Researcher: The target is a bacterial MbtH domain-containing protein: MSWGDETTVFDVVINHEEQYSIWPSYKPIPEGWRAVGRQGPKAECLAYIDEVWTDMRPLSLRRAMEAREAGGDAPAAQ

The starting binder is a nanobody, numbered sequentially along its chain: QVQLVETGGGLVQAGGSLRLSCAASGNIFSIYATGWFRQAPGKQRELVAAIDSIGLTAYADSVKGRFTISRDNTKGSVYLQMNSLKPEDTAVYYCAAGSPLFRTDRYDYWGRGTQVTVSS

Here is the predicted structure of the unmutated complex.
């Protein structure tokens, strides 16, 4: 898979589900996303994401699973 | 349970076009990256194209310029427009969803596949 070139500078961006992506720094960041403050070539941005994004479940899913565990009673017969 | 359903496969002559569609139950496409994979007989399954929730796309070198992935958020559907088809594109095409786009080992949801056959 290839996209962008080695000279394109990307922003590392995050959304409200704590999911990460990259975005060309010369374009406006879409609504619902914000820069995390890391920029660079594609490979460096992806390496940063691999380092910091360790629980890849969307935040809403993580919270739903935690609420089920905290609710205590979990028989599948529900 | 999450289901992904592919449609649009079939038989086409070389040089022709097909459009594959992937529909999902629930809000899978608003959360996850979606990819099209293909597997020809005797070969490993390979990623063909992917689109993530920000709209970033990626393509295999073998299809770049011929295939286009797109998403319709209002219908909850992802499409693969396949132009200038070659016999080498013959495969079962699968829709899959996961996170993130560039981690193809993290696609956890898969459709049943749709056959694409390109005759010479």
């Amino acid at each position: 898979m290839s996209w962008g070139d080695e000279t394109t500078v990307f922003d590392v961006v995050i959304n409200h589900e704590e999911q990460y992506s990259i975005w060309p720094s010369y374009k406006p960041i879409p609504e619902g996303w914000r820069a995390v403050g890391r920029q660079g070539p594609k490979a460096e941005c992806l390496a940063y994401i691999d380092e910091v994004w360790t629980d890849m479940r969307p935040l809403s899913l993580r919270r739903a699973m935690e609420a089920r565990e905290a609710g205590g009673d979990a028989p599948a017969a529900q | 349970q999450v289901q992904l359903v592919e449609t649009g496969g079939g038989l086409v002559q070389a040089g022709g076009s097909l459009r594959l569609s992937c529909a999902a139950s629930g809000n899978i496409f608003s959360i996850y990256a979606t990819g099209w994979f293909r597997q020809a007989p005797g070969k490993q399954r390979e990623l063909v194209a992917a689109i993530d929730s920000i709209g970033l796309t990626a393509y295999a070198d073998s299809v770049k310029g011929r295939f286009t992935i797109s998403r319709d958020n209002t219908k909850g559907s992802v499409y693969l427009q396949m132009n200038s088809l070659k016999p080498e594109d013959t495969a079962v095409y699968y829709c899959a969803a996961g996170s993130p786009l560039f981690r193809t080992d993290r696609y956890d949801y898969w459709g049943r596949g749709t056959q694409v056959t390109v005759s010479s």

How does it sit?

Modeller: All structures and binding outcomes here are predictions, not measurements. In CDR2, Ile54 nestles against the target's Trp23, Pro30 and Trp33, and Asp52 hydrogen-bonds to its Ser21. In CDR3, Pro100 lies on target Trp53 and Met56, Phe102 meets Leu46 and Ile49 in a target helix, and Arg103 forms a salt bridge with Asp50. CDR1 rests on target Pro58, and the framework reaches the target's N-terminus.

Researcher: The first round makes Leu56Ile, Thr57Tyr and Tyr59Val in CDR2. Leu56 touches target Ile22, Thr57 has no steady partner, and Tyr59 grazes target Met1 and Ser2. What happens?

Modeller: It ranks better and becomes the running best. Ile56 adds target Trp23, and binder Ser99 settles on target Trp53, though Ile31 and Lys64 lose hydrogen bonds to the target. Neither Tyr57 nor Val59 makes steady contact. Extra packing may explain the gain, but no change is isolated.

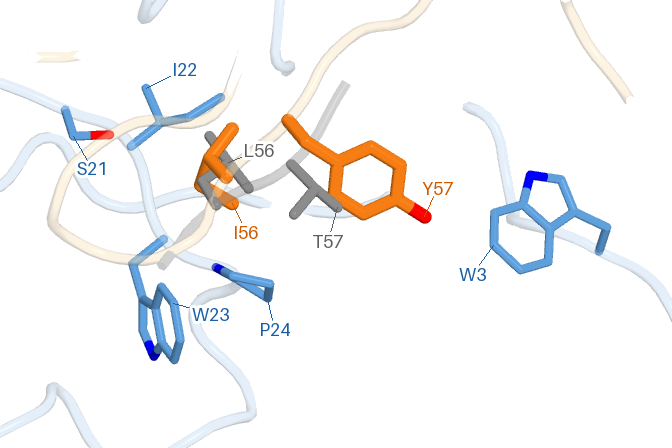
Leu56Ile and Thr57Tyr near target Ile22 and Trp23, with old side chains gray, new ones orange and target residues blue. In every panel, a dashed line is a polar contact in that particular model; the text goes by what most predictions agree on, which may be fewer bonds.

Researcher: What about Tyr32Gly, Ile54Ala and Pro100Leu? Tyr32 in CDR1 rests on target Pro58, Ile54 on the Trp23, Pro30 and Trp33 cluster, and Pro100 on Trp53 and Met56.

Modeller: Predicted affinity is far lower, and no reliable pose emerges. Two changes strip away hydrophobic surface, while the third probably loosens CDR3.

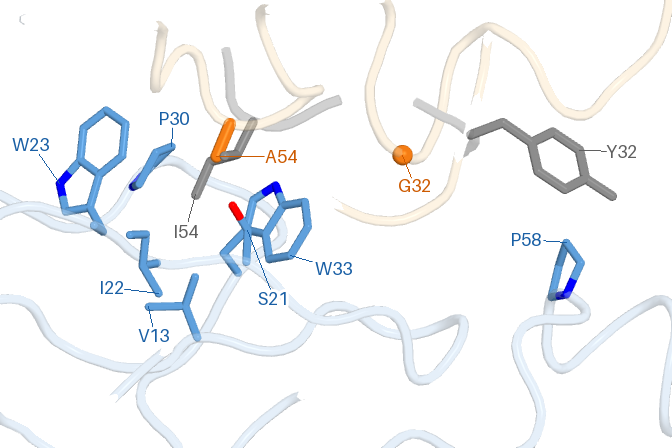
Ile54Ala and Tyr32Gly with target Trp23, Trp33 and Pro58.

Researcher: And Ser99His, Pro100Leu and Phe102Glu in CDR3? Ser99 hydrogen-bonds to target Gln19, shares Trp53 with Pro100, and Phe102 touches Leu46.

Modeller: The calculation disfavors them, leaving the placement uncertain. Glutamate plausibly suits neither the greasy Leu46 nor the acidic Asp50 nearby.

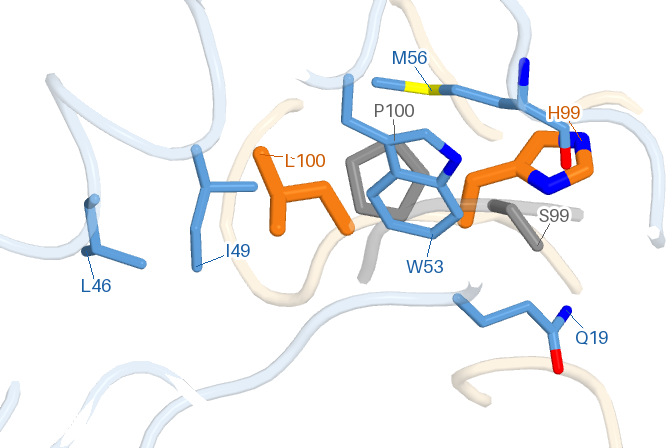
Ser99His and Pro100Leu with target Gln19, Trp53 and Met56.

Researcher: Next come Ser53Gly and Phe102Trp. Ser53 brushes target Asn15 and Trp33, and Phe102 lies against Leu46.

Modeller: This pair comes out ahead in the prediction and joins the running best. Trp102 spans target Trp3, Leu46 and Ile49 and hydrogen-bonds to Asp50. Binder Leu101 gains target Trp3, Ile56 leaves Ile22, and Gly53 only skims Trp33. A broad ring with an NH donor seems suited to a hydrophobic patch edged by an acid, though the glycine may contribute.

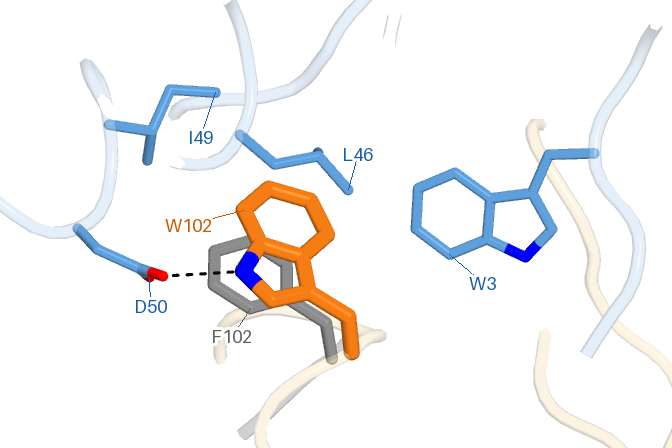
Phe102Trp with target Trp3, Leu46, Ile49 and Asp50.

Researcher: How do Ile54Leu, Ile56Phe and Pro100Asn fare? Ile54 sits in its cluster, Ile56 now touches target Trp3 and Trp23, and Pro100 covers Trp53 and Met56.

Modeller: They rank far worse, with no dependable pose. Both CDR2 positions stay hydrophobic, so their shape may matter, or losing the proline may be enough.

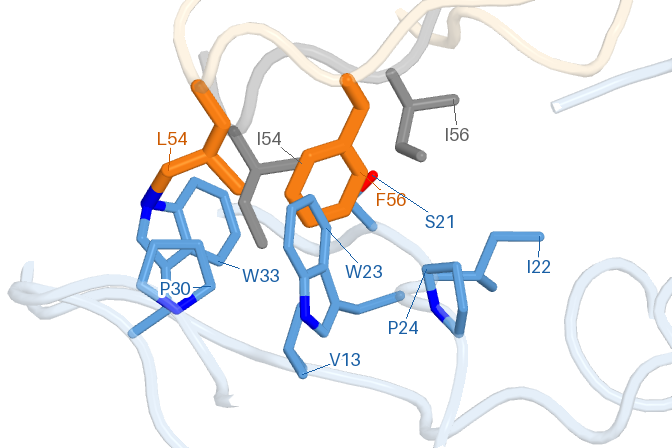
Ile56Phe and Ile54Leu with target Ile22, Trp23 and Trp33.

Researcher: Consider Asp52Ser, Ile54Val and Trp102Val. The old residues hold target Ser21, the Trp23 cluster and the Leu46 patch, respectively.

Modeller: The variant falls far behind in the prediction and cannot be placed confidently. All three side chains shrink, probably leaving gaps under both loops.

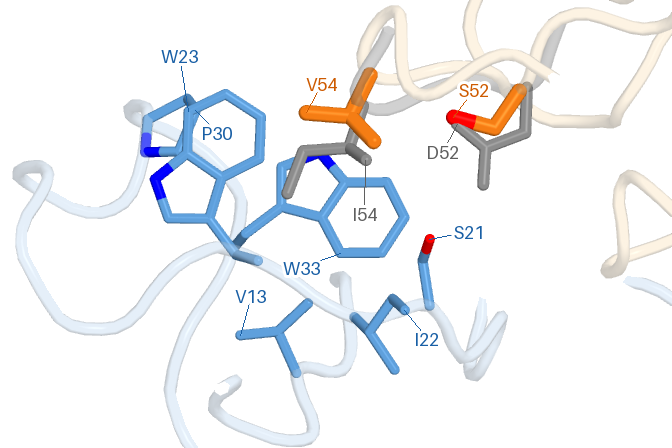
Ile54Val and Asp52Ser, laid onto the earlier pose, with target Ser21, Trp23 and Trp33.

Researcher: What of Gly53Ala, Ala58Ser and Tyr109Lys? Gly53 skims target Trp33, Ala58 touches Met1 and Trp3, and Tyr109 in CDR3 just reaches Leu61.

Modeller: Predicted affinity is higher, so all three enter the running best. Ala53 presses on target Trp33, Ser58 keeps only Trp3, and Lys109 has no steady partner. The added methyl may fill a small gap, but the credit cannot be divided.

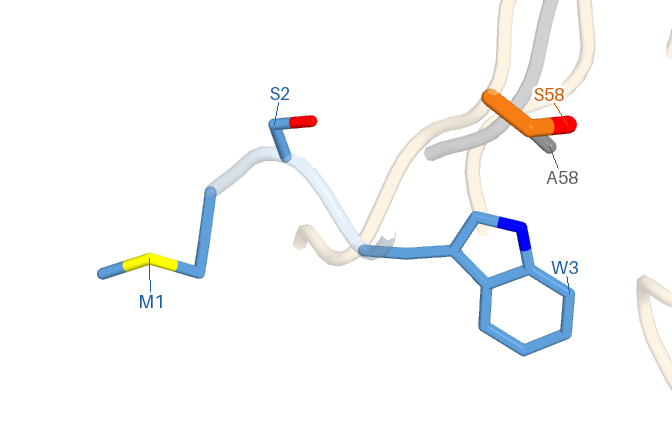
Ala58Ser with target Met1, Ser2 and Trp3.

Researcher: Then Asp52Thr, Ile54Val and Ser99Tyr? Asp52 bonds to target Ser21, Ile54 now touches that serine as well as its cluster, and Ser99 bonds to Gln19.

Modeller: They are strongly disfavored by the calculation, and the pose is unresolved. Two hydrogen bonds are at risk, and tyrosine may crowd the serine's space.

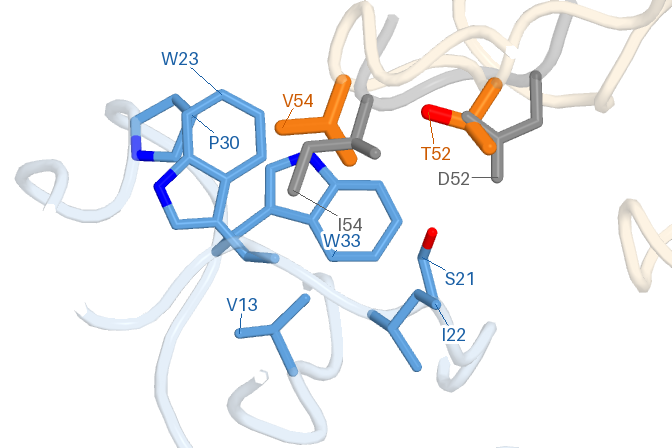
Ile54Val and Asp52Thr with target Ser21, Trp23 and Trp33.

Researcher: Suppose Ile54Val, in the same cluster, comes with Arg103His, at the salt bridge to target Asp50.

Modeller: That ranks far worse, without a trustworthy pose. Histidine is shorter and mostly uncharged, so it probably cannot keep the bridge, and valine offers less packing surface.

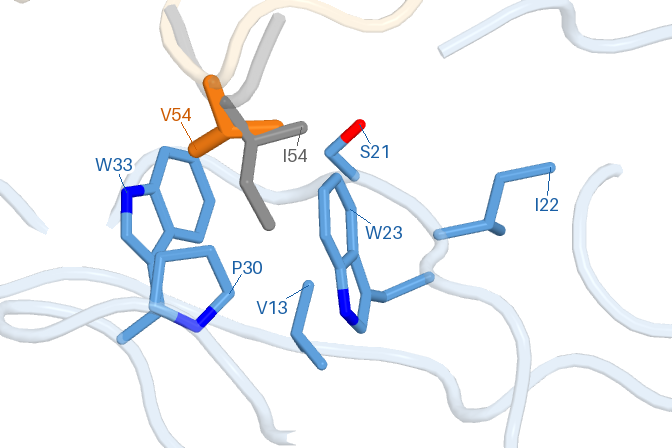
Ile54Val, laid onto the earlier pose, with target Trp23, Pro30 and Trp33.

Researcher: Take Ile56Phe, Pro100Ser and Arg103Thr. Ile56 now touches target Met1, Trp3 and Trp23, Pro100 covers Trp53 and Met56, and Arg103 pairs with Asp50.

Modeller: Predicted affinity is much lower. The pose shifts, with Phe56 moving onto target Ser2, Phe10 and Ile22. Ser100 keeps only Trp53, and the salt bridge goes. Binder Gly55 and Tyr57 lose backbone hydrogen bonds to target Met1, suggesting that the bulkier ring displaces CDR2.

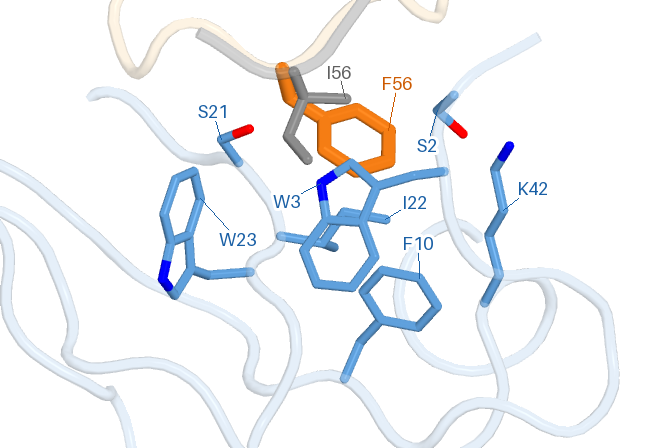
Ile56Phe with target Ser2, Phe10 and Ile22.

Researcher: What about Ile54Phe, Ile56Leu and Tyr57Thr? The isoleucines both touch target Trp23, while Tyr57 lies on Met1 and Ser2 and makes backbone hydrogen bonds with Met1 and Trp3.

Modeller: These come out far behind in the prediction, with no settled pose. Phenylalanine may overfill the cluster while its neighbors lose their fit along the target's N-terminus.

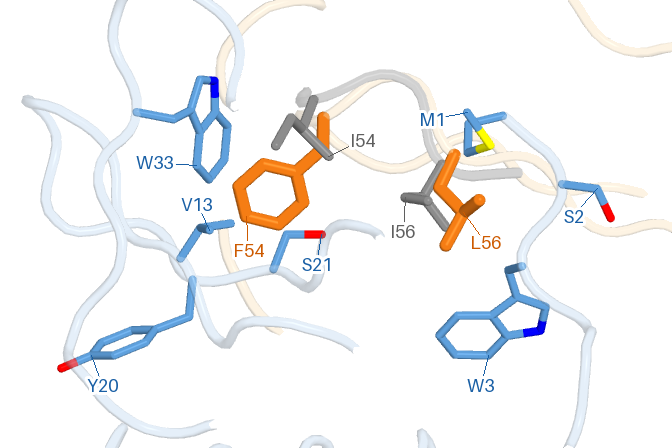
Ile54Phe and Ile56Leu, laid onto the earlier pose, with target Trp3, Ser21 and Trp33.

Researcher: And Tyr57Ser with Ser99Thr? Tyr57 lines that N-terminus, and Ser99 bonds to target Gln19 beside Trp53.

Modeller: The pair ranks worse. Thr99 touches target Trp53 and Met56 but drops the Gln19 bond. Ser57 keeps a backbone bond to Trp3, while binder residues 55 to 57 all release Met1. The tyrosine ring may help hold that end in place.

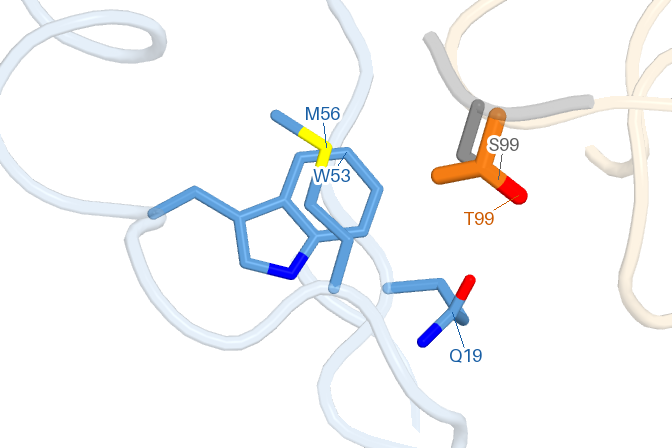
Ser99Thr with target Gln19, Trp53 and Met56.

Researcher: How about Tyr57Ala and Ser99Thr, at those same contacts, plus Arg106Ala? Arg106 in CDR3 leans on target Met56.

Modeller: The calculation strongly disfavors this set and gives no firm placement. Losing arginine's long chain may compound the other losses, though position 57 also differs from the previous round.

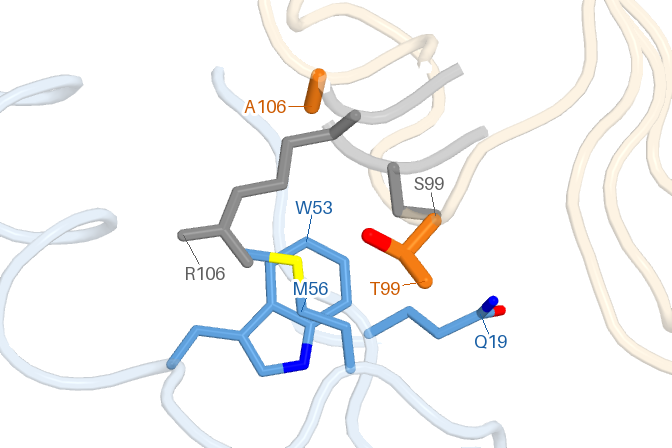
Ser99Thr and Arg106Ala with target Gln19, Trp53 and Met56.

Researcher: Now Asp52Met, Tyr57Thr and Ser58Ala. Asp52 bonds to target Ser21, Tyr57 runs along Met1 to Trp3, and Ser58 touches Trp3.

Modeller: They rank far worse. Met52 touches target Trp3 and Ser21 without the hydrogen bond, Thr57 only grazes Ser2 and Trp3, and Ala58 keeps Trp3. CDR2 again releases Met1. The new packing apparently cannot replace the lost bonds.

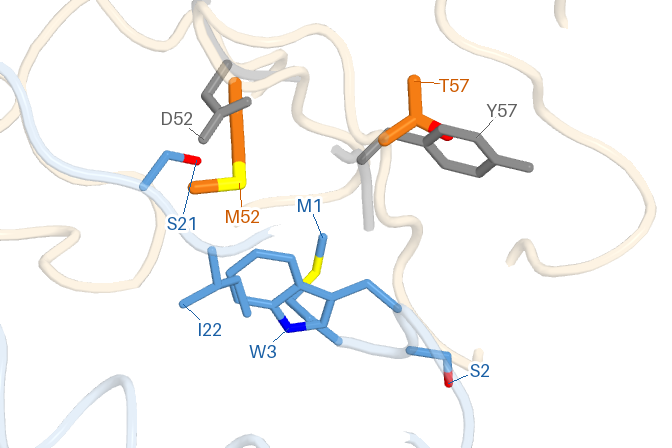
Tyr57Thr and Asp52Met with target Met1, Trp3 and Ser21.

Researcher: What follows from Ala53Thr, Gly55Thr and Leu101Tyr? Ala53 touches target Trp33, Gly55 pairs its backbone with Met1, and Leu101 rests on Trp3.

Modeller: Predicted affinity is far lower. All three new residues make only glancing contact, with Tyr101 near target Ser21, Ile22 and Lys42, and binder Ile56 loses target Trp23. These sites may lack room for larger groups.

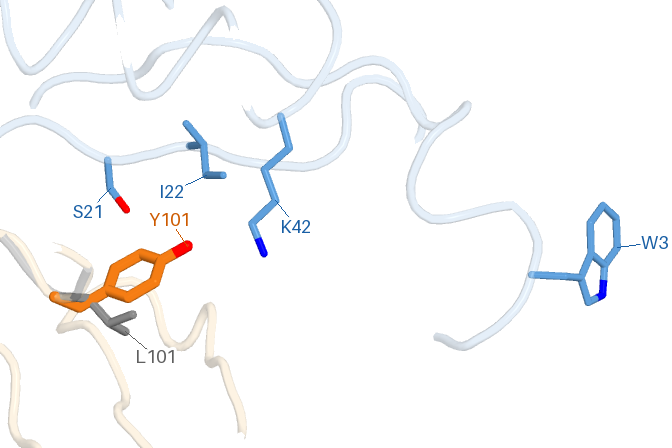
Leu101Tyr with target Trp3, Ser21, Ile22 and Lys42.

Researcher: And Gly55Asn with Leu101Val, at those same contacts with target Met1 and Trp3?

Modeller: They finish far behind in the prediction, with the pose in doubt. The loop may need glycine's backbone freedom, and valine may fall short of Trp3.

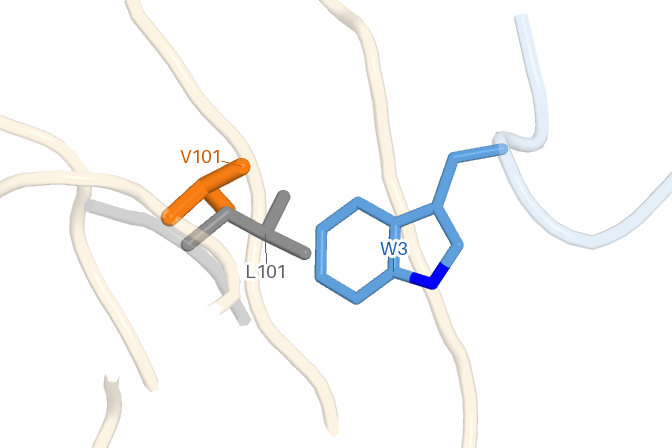
Leu101Val with target Trp3.

Researcher: What about Ile56Gln and Arg103Lys? Ile56 touches target Met1, Trp3 and Trp23, and Arg103 pairs with Asp50.

Modeller: The calculation disfavors them. Lys103 preserves the salt bridge, but Gln56 keeps only Trp23, and binder Gly55 loses its bond to Met1. That points toward the polar glutamine, without clearing the lysine.

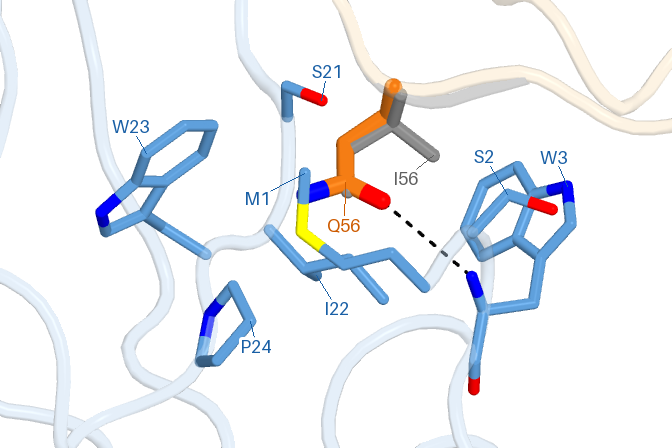
Ile56Gln with target Met1, Trp3 and Trp23.

Researcher: Consider Tyr57Thr and Arg106Phe, where the old residues lie on the target's N-terminus and Met56, respectively.

Modeller: The design ranks far worse and has no convincing pose. Removing the tyrosine may again loosen the N-terminus, and phenylalanine's own effect is unclear.

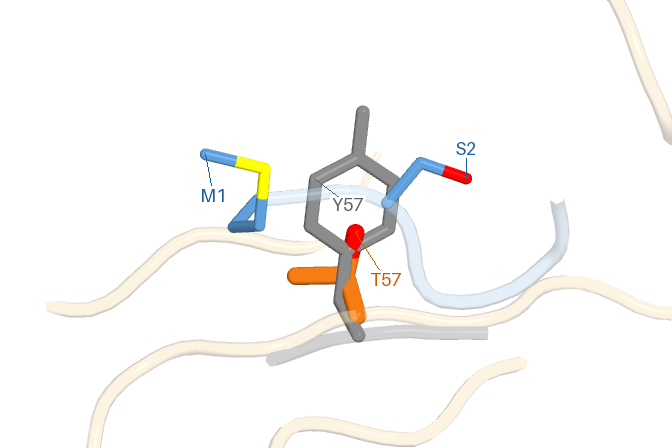
Tyr57Thr, laid onto the earlier pose, with target Met1 and Ser2.

Researcher: And Ile31His with Ile54Gln? Ile31 in CDR1 touches target Gln19 and Pro58, and Ile54 sits in the Trp23 cluster.

Modeller: Predicted affinity is much lower, and the placement is unreliable. Both changes put polar groups where hydrocarbon packs, probably at particular cost between the tryptophans.

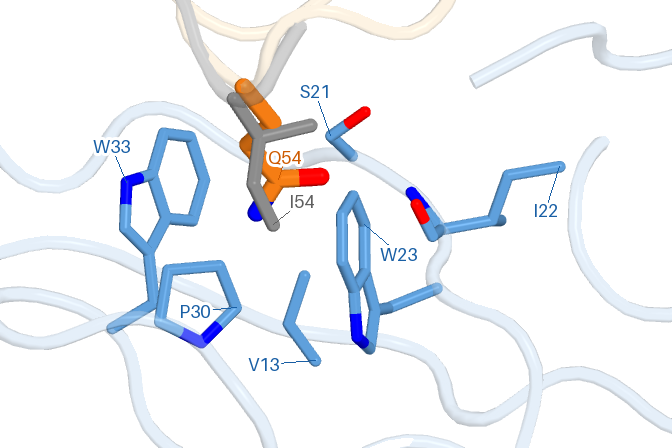
Ile54Gln, laid onto the earlier pose, with target Trp23, Pro30 and Trp33.

Researcher: Which design is best overall?

Modeller: The one from round seven: QVQLVETGGGLVQAGGSLRLSCAASGNIFSIYATGWFRQAPGKQRELVAAIDAIGIYSVADSVKGRFTISRDNTKGSVYLQMNSLKPEDTAVYYCAAGSPLWRTDRYDKWGRGTQVTVSS

It carries Ser53Ala, Leu56Ile, Thr57Tyr, Ala58Ser, Tyr59Val, Phe102Trp and Tyr109Lys. It ranks far better than the start, with a moderately confident predicted interface.

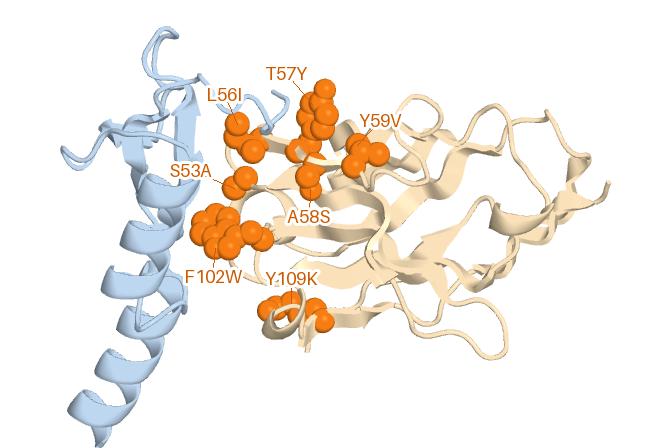
The whole final complex, with the target pale blue, the binder pale orange and side chains that differ from the start as orange spheres.

Researcher: What does this target want from a binder?

Modeller: Every round combines changes, so single positions are inferences. In CDR2, the predictions favor Asp52 bonding to target Ser21, a small Ala53 against Trp33, and Ile54 among Trp23, Pro30 and Trp33. Gly55, a compact hydrophobic Ile56 and an aromatic Tyr57 hold the target's N-terminus.

In CDR3, they favor a small Ser99 bonding to target Gln19, a rigid Pro100 on Trp53 and Met56, and Leu101 on Trp3. Trp102 covers the Leu46 patch, and both it and the positive Arg103 engage Asp50. Arg106 on target Met56, and Ile31 and Tyr32 on target Pro58, complete the rim.

They argue against polar groups on the hydrophobic patches, extra bulk at binder positions 55 and 56, and losing the charge at 103. Every variant replacing Ile54 or Pro100 ranks worse, even when the substitute is hydrophobic, so shape appears to matter along with chemistry.